# Mutating an antibody against 2-isopropylmalate synthase

The target was 2-isopropylmalate synthase from Euryarchaeota, in a sequence that may cover only one domain: MDAVINAIRRAVSACAEDVILEEYHVDAVTGGTDALVEVRVKLSKEGKSITASGARTDIIMASVEAVMNGLNRLIREE

The starting antibody Fv, with heavy chain (HC) and light chain (LC) each numbered sequentially, was: VH: EVQLLQSGAELVRPGALVKLSCKASGFTFTKLKFHWVKQRPEQGLEWFGWIRPSKGRTIYDPKFQGKASITADTSSNTAYLQLSSLTSEDTAVYYCAGSRTTERHLAYWGQGTSVTVSS VL: DVLMTQTPLSLPVSLGDQASISCRSSQSYVDLFGNFVLEWYLQKPGQSPKLLIYKASNRFSGVPDRFSGSGSGTDFTLKISRVEAEDLGVYYCFQNLGSSSTFGGGTKLEIK

Predicted structure:
């Protein structure tokens, strides 16, 4: 979790400071040596919430992708 | 230094309507969010809702929907709370509190406006 | 709805004592950086509330270091290491979620 938090901090602007992480889910999408990790998040900001996902072979990168996709959608829906 | 200056005390009759103001200075008005908080005599704090003037976005506590209307006027750097259909339960001090749009915590507080509802 | 429960309702102290105030929320919320969404405010007699602590443990600018916030999940504590006369008043915890926000019932810090 600390590594995910640090990666998010490096990737986001100050506008992410008032976003709540309501849900965080991790699933293996494919088995074997090539397994992908899917991360699904529910983010909320100022009463609006959305869900987003990311999928990578690395949980940290999948998490960053999910959060960045969610942030982009929250900003667009403002 | 951000300052929030609230309008003066109000003495009003039941069933009336009152509009309270909160004038901000010392920071860009559109980069602030404004919250309203009620405190009945000898009671705790109750959050009403907030407004983000830059987006016109307003959120209310469901318990105060229909009672309260929160607005803002960027030309006068003023946020407003309008209370309708006043009863004795609306007798309270009403605070405006502010945060920067990039933050959550309520760093700035007005002095409060006393509203007394009496027949 | 989030329920915020503060204990005790009244906390009589002598000046110089350590004080400890508890806040329990019905649900836990965190930001993207793992900070808990919880704030502490002090309302001195006859004054507006003032921010003391945000993100559960961060002291706001100008707040003396004798104030400290701690906790995680749903359980939070405000501590005052050495109570001074200026610390007397009512302390409120607050969870500001944007869609709904809830103050605790308050804890009155007063002289024995």
């Amino acid at each position: 979790m600390d590594a995910v938090i640090n990666a998010i901090r490096r990737a986001v602007s100050a506008c992410a400071e008032d976003v709540i992480l309501e849900e965080y889910h991790v699933d293996a999408v494919t088995g074997g040596t090539d397994a992908l990790v899917e991360v699904r998040v529910k983010l909320s900001k100022e009463g609006k919430s959305i869900t987003a996902s990311g999928a990578r072979t690395d949980i940290i990168m999948a998490s960053v992708e999910a959060v960045m996709n969610g942030l982009n959608r929250l900003i667009r829906e403002e | 230094e951000v300052q929030l200056l609230q309008s003066g005390a109000e003495l009003v009759r039941p069933g009336a309507l009152v509009k309270l103001s909160c004038k901000a200075s010392g920071f860009t008005f559109t980069k602030l969010k404004f919250h309203w908080v009620k405190q009945r005599p000898e009671q705790g704090l109750e959050w009403f809702g907030w407004i983000r003037p830059s987006k016109g976005r307003t959120i209310y506590d469901p318990k105060f929907q229909g009672k309260a209307s929160i607005t803002a006027d960027t030309s006068s750097n003023t946020a407003y709370l309008q209370l309708s259909s006043l009863t004795s339960e609306d007798t309270a001090v009403y605070y405006c509190a502010g945060s920067r749009t990039t933050e959550r915590h309520l760093a700035y507080w007005g002095q409060g406006t006393s509203v007394t509802v009496s027949s | 709805d989030v329920l915020m429960t503060q204990t005790p309702l009244s906390l009589p102290v002598s000046l110089g004592d350590q004080a400890s105030i508890s806040c329990r929320s019905s649900q836990s919320y965190v930001d993207l950086f793992g900070n808990f969404v919880l704030e502490w405010y002090l309302q001195k007699p006859g004054q507006s509330p003032k921010l003391l602590i945000y993100k559960a443990s961060n002291r706001f600018s100008g707040v003396p270091d004798r104030f400290s916030g701690s906790g995680s999940g749903t359980d939070f504590t405000l501590k005052i290491s050495r109570v001074e006369a200026e610390d007397l008043g009512v302390y409120y915890c607050f969870q500001n979620l944007g869609s709904s926000s809830t103050f605790g019932g308050g804890t009155k810090l007063e002289i024995k």

All structures and binding outcomes here were predicted by computer, and none was measured.

1. The first mutant changed LC Leu97 to Pro in CDR-L3, where the leucine lay against Ile20 on a strand of the target. Predicted binding was stronger than for the starting design, and this mutant became the current lead. Proline kept the Ile20 contact, so the gain may have come from its ring restraining the loop while still offering a nonpolar surface.

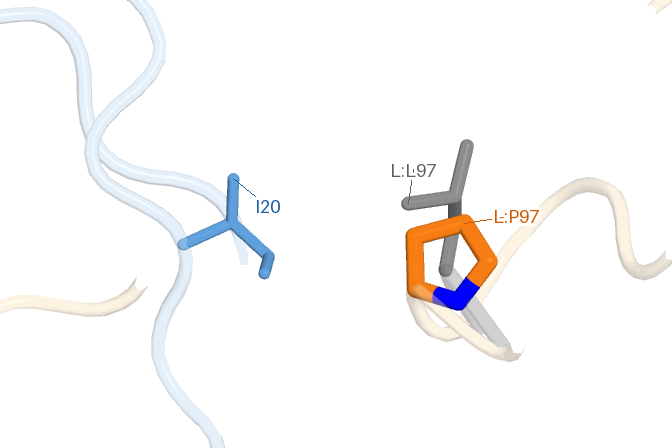
LC Leu97 to Pro beside target Ile20, with the old side chain in gray, the new one in orange and the target in blue. Here and below, any dashes link polar atoms that lie close in one sampled model; the discussion ignores those that don't recur across predictions.

2. LC Pro97 to Leu was combined with LC Gly98 to Val. The proline rested on target Ile20, while the glycine only grazed Glu46 and Gly47. Predicted affinity fell below that of the current lead. Leucine still met Ile20, valine packed against Glu46 and Gly47, and salt bridges formed to target Asp18. Undoing the earlier mutation may have outweighed these additions, although the valine's own effect was not isolated.

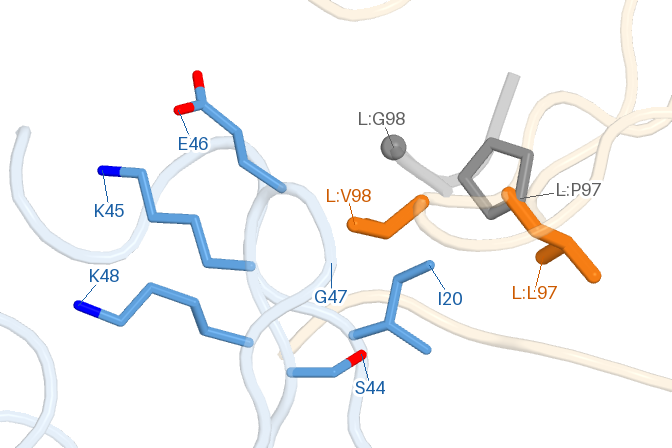
LC Pro97 to Leu and LC Gly98 to Val, with target Ile20 and Ser44 through Lys48.

3. This mutant carried LC Phe33 to Thr and LC Gly98 to Ser. The phenylalanine, in CDR-L1, covered target Arg9, Val12, Ala16 and Glu17, whereas the glycine lay at the fringe of the interface. Predicted binding weakened. Threonine reached only Ala16, and serine found no lasting partner. A small polar side chain probably could not replace the ring's broad packing across the target's helix and adjoining loop.

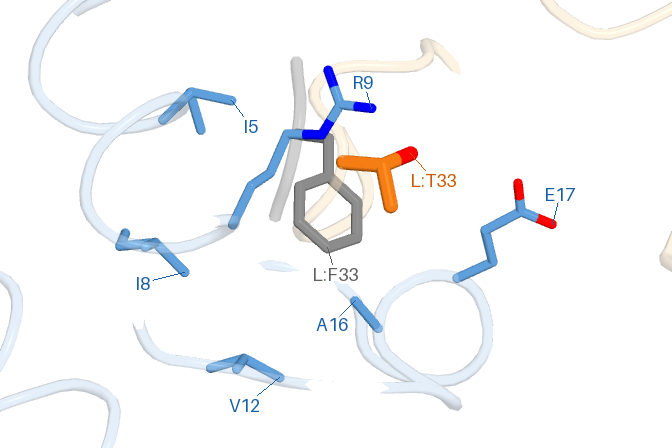
LC Phe33 to Thr, with target Ile5, Ile8, Arg9, Val12, Ala16 and Glu17.

4. In CDR-H3, HC Thr102 to Asn was paired with HC Glu103 to Lys. The threonine brushed target Glu17 and Asp18, and the glutamate had no stable contact. Predicted affinity rose, and both mutations passed into the current lead. Asparagine packed against target Cys15 and hydrogen-bonded to Lys45, while the new lysine formed a salt bridge with Glu17. HC Lys33 also gained a bridge to target Glu46. Reversing a negative charge near an acidic loop plausibly helped, but the credit belonged to the pair.

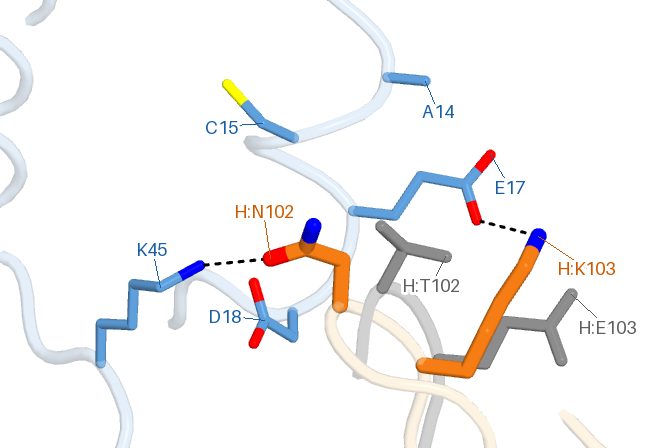
HC Thr102 to Asn and HC Glu103 to Lys, with target Ala14, Cys15, Glu17, Asp18 and Lys45.

5. Next came LC Asp31 to Trp and LC Phe33 to Asp. The aspartate skimmed target Glu17 and Val19 through Leu21, and the phenylalanine covered the patch around Val12. The mutant was predicted to bind more weakly than the current lead. Tryptophan packed against target Asp18 and Ile20, but other binder residues lost their hold on Ile20. LC Asp33 made only a backbone hydrogen bond to target Arg9, so the loss of aromatic packing was again a likely cost.

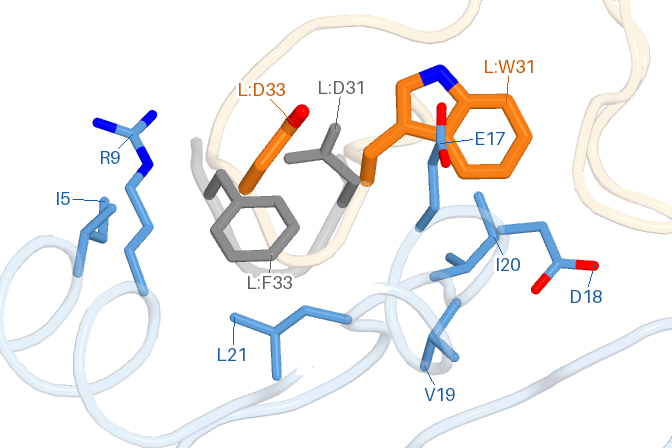
LC Asp31 to Trp and LC Phe33 to Asp, with target Ile5, Arg9 and Glu17 through Leu21.

6. HC Asn102 to Asp was tested with LC Leu32 to Gln. The asparagine engaged target Cys15 and Lys45. The leucine paired its backbone with target Val19 and nestled among Val19, Val67 and Leu71. Predicted affinity was far lower. Aspartate shifted to target Ala16 and the Glu17 backbone. Glutamine kept the backbone pairing and hydrogen-bonded to the Ala16 backbone, but lost Val67. Burying a polar amide in this hydrophobic pocket was probably costly, and the aspartate may have added to the penalty.

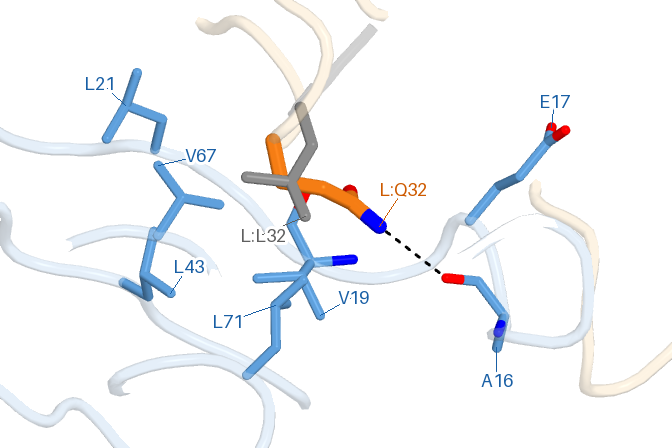
LC Leu32 to Gln, with target Ala16, Glu17, Val19, Leu21, Leu43, Val67 and Leu71.

7. HC Arg52 to His altered a CDR-H2 residue that packed against target Glu46 and formed salt bridges with both Glu46 and Glu78. Predicted binding was essentially unchanged, and the current lead kept its arginine. Histidine scarcely reached Glu46, but HC Lys55 took up a salt bridge to it. The neighboring basic residues seemed able to cover for one another.

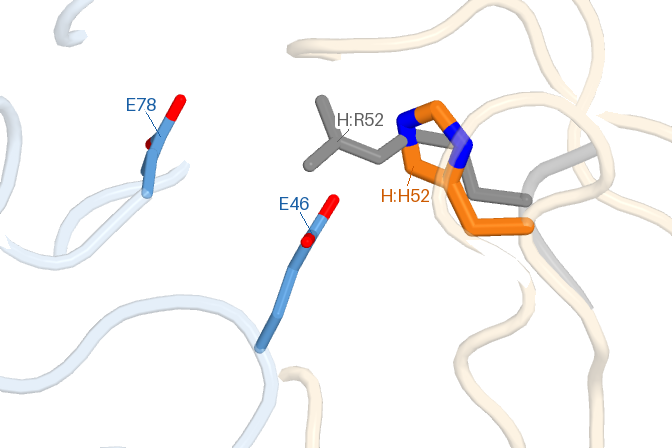
HC Arg52 to His, with target Glu46 and Glu78.

8. HC Asn102 to Asp appeared again, this time with HC Arg104 to Val. The asparagine met target Cys15 and Lys45, while the arginine hydrogen-bonded to the backbone of Asp18 and Val19 and lay against Asp18 and Ile20. Predicted affinity stayed about level, and neither mutation was kept. Aspartate retained the Cys15 contact and valine the packing on Asp18. The lost hydrogen bonds thus appeared dispensable, and the aspartate's tolerance here pointed toward the glutamine as the main liability in mutant 6.

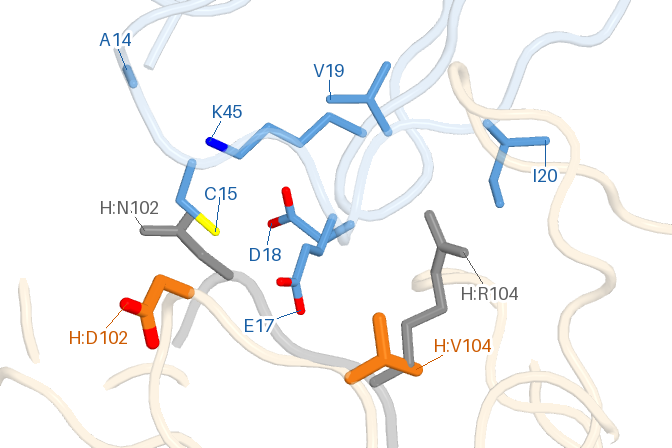
HC Asn102 to Asp and HC Arg104 to Val, with target Ala14, Cys15, Glu17 through Ile20 and Lys45.

9. The mutations were HC Arg57 to Lys and LC Val30 to Gly. The arginine hydrogen-bonded to the backbone of target Glu46 and lay against the like-charged Lys48, and the valine paired its backbone with Leu21. Weaker binding was predicted. Both replacements kept those hydrogen bonds, but LC Leu32 lost its backbone pairing with target Val19, and bonds to Lys45 and Glu46 lapsed elsewhere. Glycine may have loosened CDR-L1, though the lysine could also have contributed.

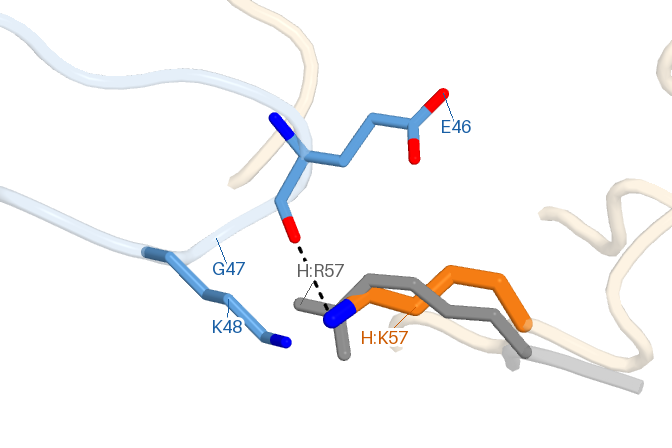
HC Arg57 to Lys, with target Glu46, Gly47 and Lys48.

10. HC Arg104 to Leu accompanied LC Leu32 to Ile. The arginine lay along target Asp18 through Ile20, and the leucine occupied the pocket of Val19, Val67 and Leu71. Predicted binding was stronger, making this mutant the current lead. HC Leu104 packed against Asp18 alone, while isoleucine kept Val19, its backbone pairing and Leu71. HC Arg57 gained a salt bridge to target Glu46, and LC Lys55 a hydrogen bond to the Glu17 backbone. Since both mutated positions lost contacts, the benefit may have come from a better seating of the loops.

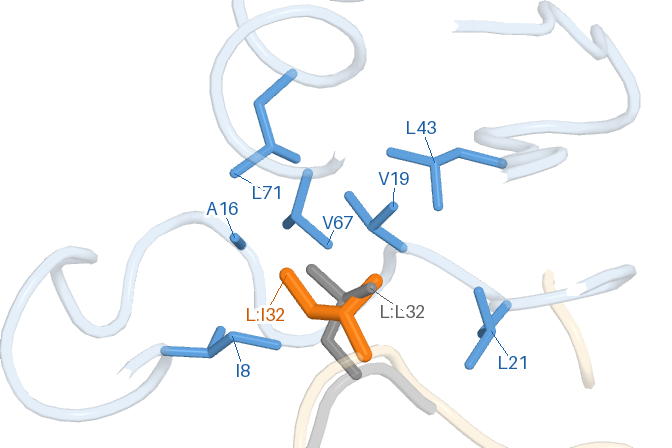
LC Leu32 to Ile, with target Ile8, Ala16, Val19, Leu21, Leu43, Val67 and Leu71.

11. LC Phe33 to Gln was joined by LC Pro97 to Phe. The ring at LC position 33 now spanned target Ile8, Arg9, Val12, Ala16 and Glu17, and the proline sat on Ile20. Predicted affinity dropped sharply. Glutamine held only Arg9 and Val12, while the new phenylalanine still met Ile20. Giving up both the broad aromatic contact and the proline's restraint probably accounted for the large loss.

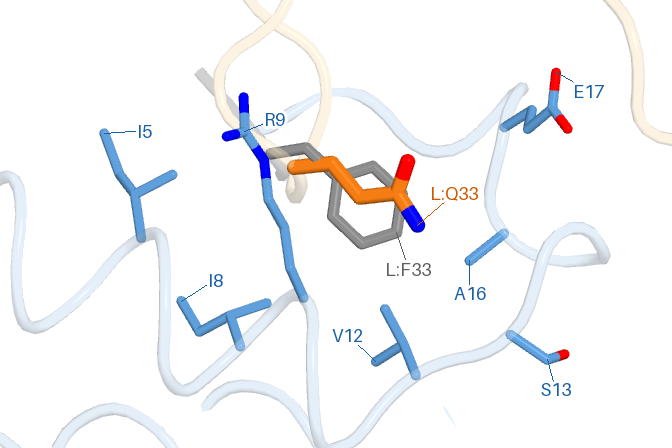
LC Phe33 to Gln, with target Ile5, Ile8, Arg9, Val12, Ser13, Ala16 and Glu17.

12. HC Arg57 to Tyr was made together with LC Pro97 to Phe. The arginine bound both the side chain and backbone of target Glu46 and leaned on Lys48, while the proline touched Ile20. Predicted affinity was lower than for the current lead. Tyrosine kept only the Lys48 packing, so relief from charge repulsion came at the price of the Glu46 bonds. LC Phe97 met Ile20, but LC Phe33 lost much of its patch. Either mutation could have been responsible.

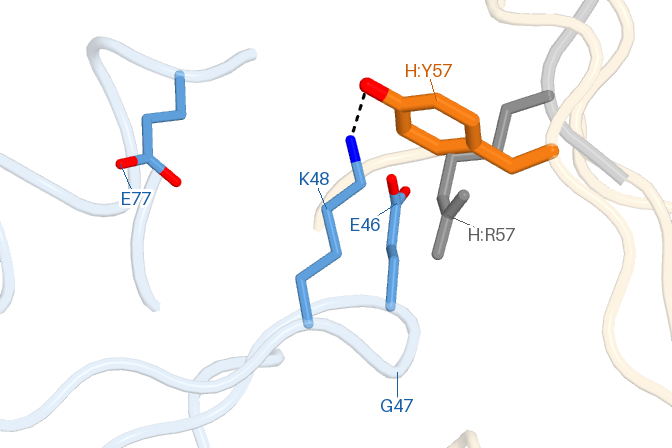
HC Arg57 to Tyr, with target Glu46, Gly47, Lys48 and Glu77.

13. This mutant combined LC Asp31 to Tyr with LC Ile32 to Thr. The aspartate made only glancing contacts around target Val19, whereas the isoleucine packed against Val19 and Leu71. Predicted binding became weaker. Tyrosine lay against target Glu17, and threonine kept Val19 and the backbone pairing but lost Leu71. Although branched like isoleucine, threonine was probably too short and polar for the pocket. The tyrosine's share remained unknown.

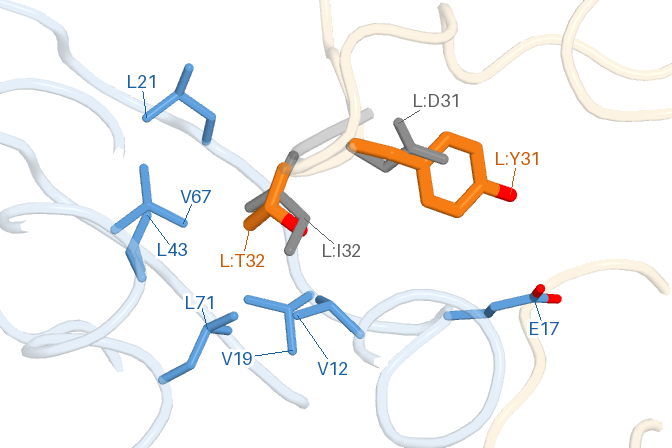
LC Asp31 to Tyr and LC Ile32 to Thr, with target Val12, Glu17, Val19, Leu21, Leu43, Val67 and Leu71.

14. HC Lys33 to Tyr and HC Lys103 to Arg replaced lysines that formed salt bridges with target Glu46 and Glu17, respectively. The result was lower predicted affinity. Tyrosine packed against Glu46 and hydrogen-bonded to it, while arginine merely brushed Glu17 and Asp18. Both bridges were gone, which suggested that a positive charge needed the right geometry to be useful.

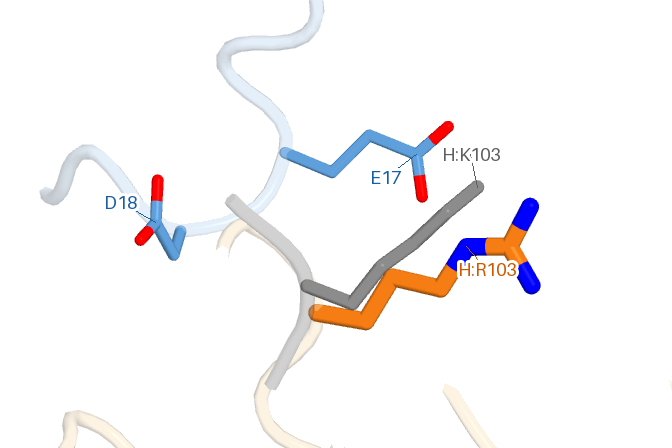
HC Lys103 to Arg, with target Glu17 and Asp18.

15. LC Asp31 to Ala was paired with LC Lys55 to Thr. The aspartate lay lightly against the target, and the lysine, in CDR-L2, hydrogen-bonded to the backbone of target Glu17. Predicted binding was weaker. Alanine remained peripheral, and threonine made no sustained contact. Removing a long, positive side chain beside the acidic loop was a plausible cause, although the aspartate might also have helped shape CDR-L1.

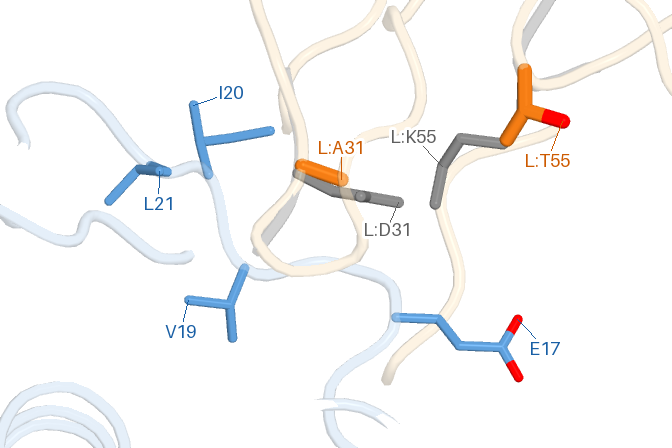
LC Asp31 to Ala and LC Lys55 to Thr, with target Glu17, Val19, Ile20 and Leu21.

16. HC Ile59 to Leu and LC Gly34 to Ala altered residues at the rim, the first grazing target Glu46 and Gly47 and the second Ile5. Predicted affinity hardly moved, and the current lead stood. Leucine stayed as marginal as isoleucine, while alanine packed against Ile5. These edge positions apparently tolerated small changes without profiting from them.

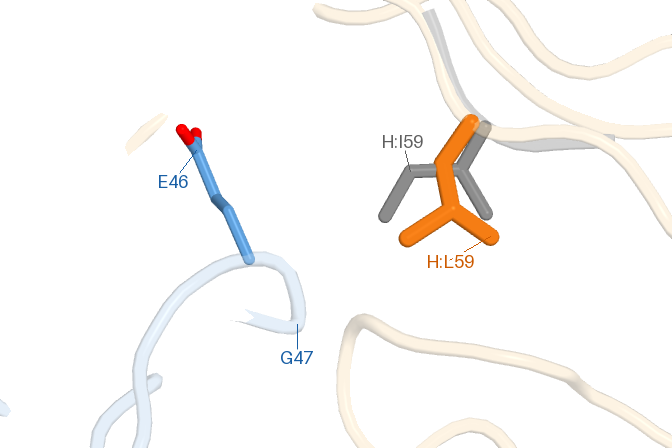
HC Ile59 to Leu, with target Glu46 and Gly47.

17. In CDR-H3, HC Lys103 to His came with HC Leu104 to Asn. The lysine formed a salt bridge with target Glu17, and the leucine rested on Asp18. Predicted affinity declined. Histidine barely reached Asp18, whereas asparagine packed against it and added a backbone hydrogen bond. HC Asn102 also lost target Cys15 and Lys45. A shorter, mostly neutral histidine probably could not anchor the loop to Glu17 as lysine had.

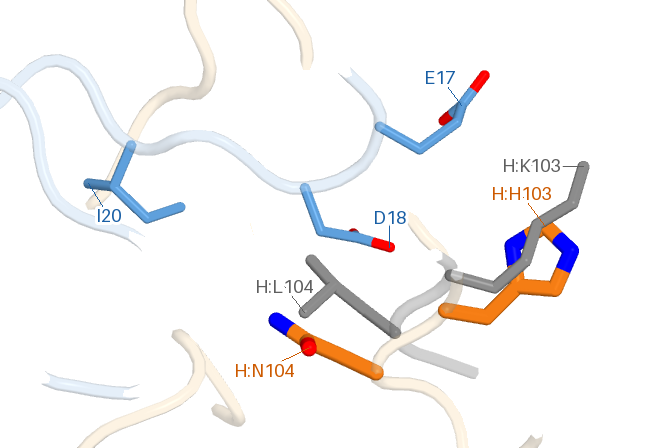
HC Lys103 to His and HC Leu104 to Asn, with target Glu17, Asp18 and Ile20.

18. LC Ile32 to Met was made alone, at the residue that packed against target Val19 and Leu71 and paired with the Val19 backbone. Binding was predicted to be weaker. Methionine preserved all of these contacts and reached target Val67 as well, although LC Phe33 lost Glu17. Greater reach was evidently not enough, perhaps because the flexible methionine fitted less snugly than the compact isoleucine.

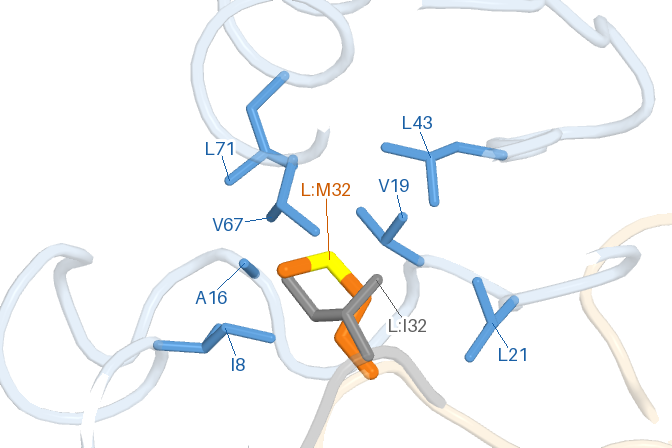
LC Ile32 to Met, with target Ile8, Ala16, Val19, Leu21, Leu43, Val67 and Leu71.

The best design overall was mutant 10, which carried HC Asn102, Lys103 and Leu104 together with LC Ile32 and Pro97. Its interface was modelled with confidence, and its predicted binding was far stronger than that of the starting design. Its sequence was: VH: EVQLLQSGAELVRPGALVKLSCKASGFTFTKLKFHWVKQRPEQGLEWFGWIRPSKGRTIYDPKFQGKASITADTSSNTAYLQLSSLTSEDTAVYYCAGSRTNKLHLAYWGQGTSVTVSS VL: DVLMTQTPLSLPVSLGDQASISCRSSQSYVDIFGNFVLEWYLQKPGQSPKLLIYKASNRFSGVPDRFSGSGSGTDFTLKISRVEAEDLGVYYCFQNPGSSSTFGGGTKLEIK

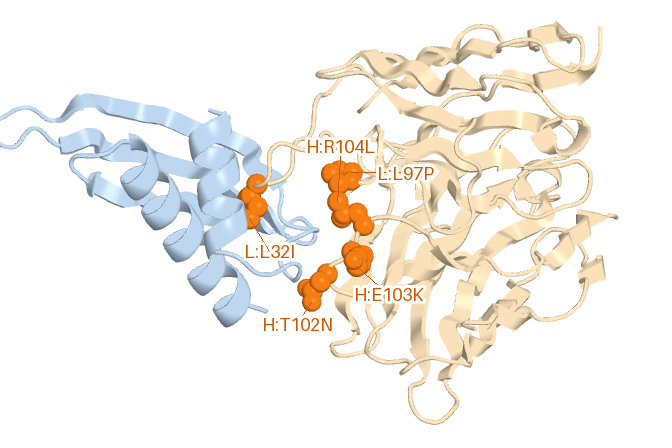
The final complex, with the target in pale blue, the binder in pale orange and side chains that differ from the start as orange spheres.

For this target, the predictions favored a hydrophobic grip by the light chain, flanked by positive charges. CDR-L1 paired its backbone with target Val19 and Leu21 through LC positions 32 and 30. It did best with a branched, nonpolar side chain at LC 32, against target Val19 and Leu71, and an aromatic ring at LC 33, spread over Ile8, Arg9, Val12, Ala16 and Glu17. Proline was preferred at LC 97, against target Ile20.

The target's acidic loops suited lysines at HC 103 and LC 55 near Glu17, and basic residues at HC 33 and 57 near Glu46, although the arginine at HC 52 was replaceable. The best design also placed asparagine at HC 102, against target Cys15 and Lys45, and leucine at HC 104, against Asp18. Because most mutations came in pairs, many of these preferences remained inferences. The predictions argued against polar residues at LC 32 or 33, methionine at LC 32, the loss of LC Pro97 or HC Lys103, and taking extra contacts alone as a sign of tighter binding.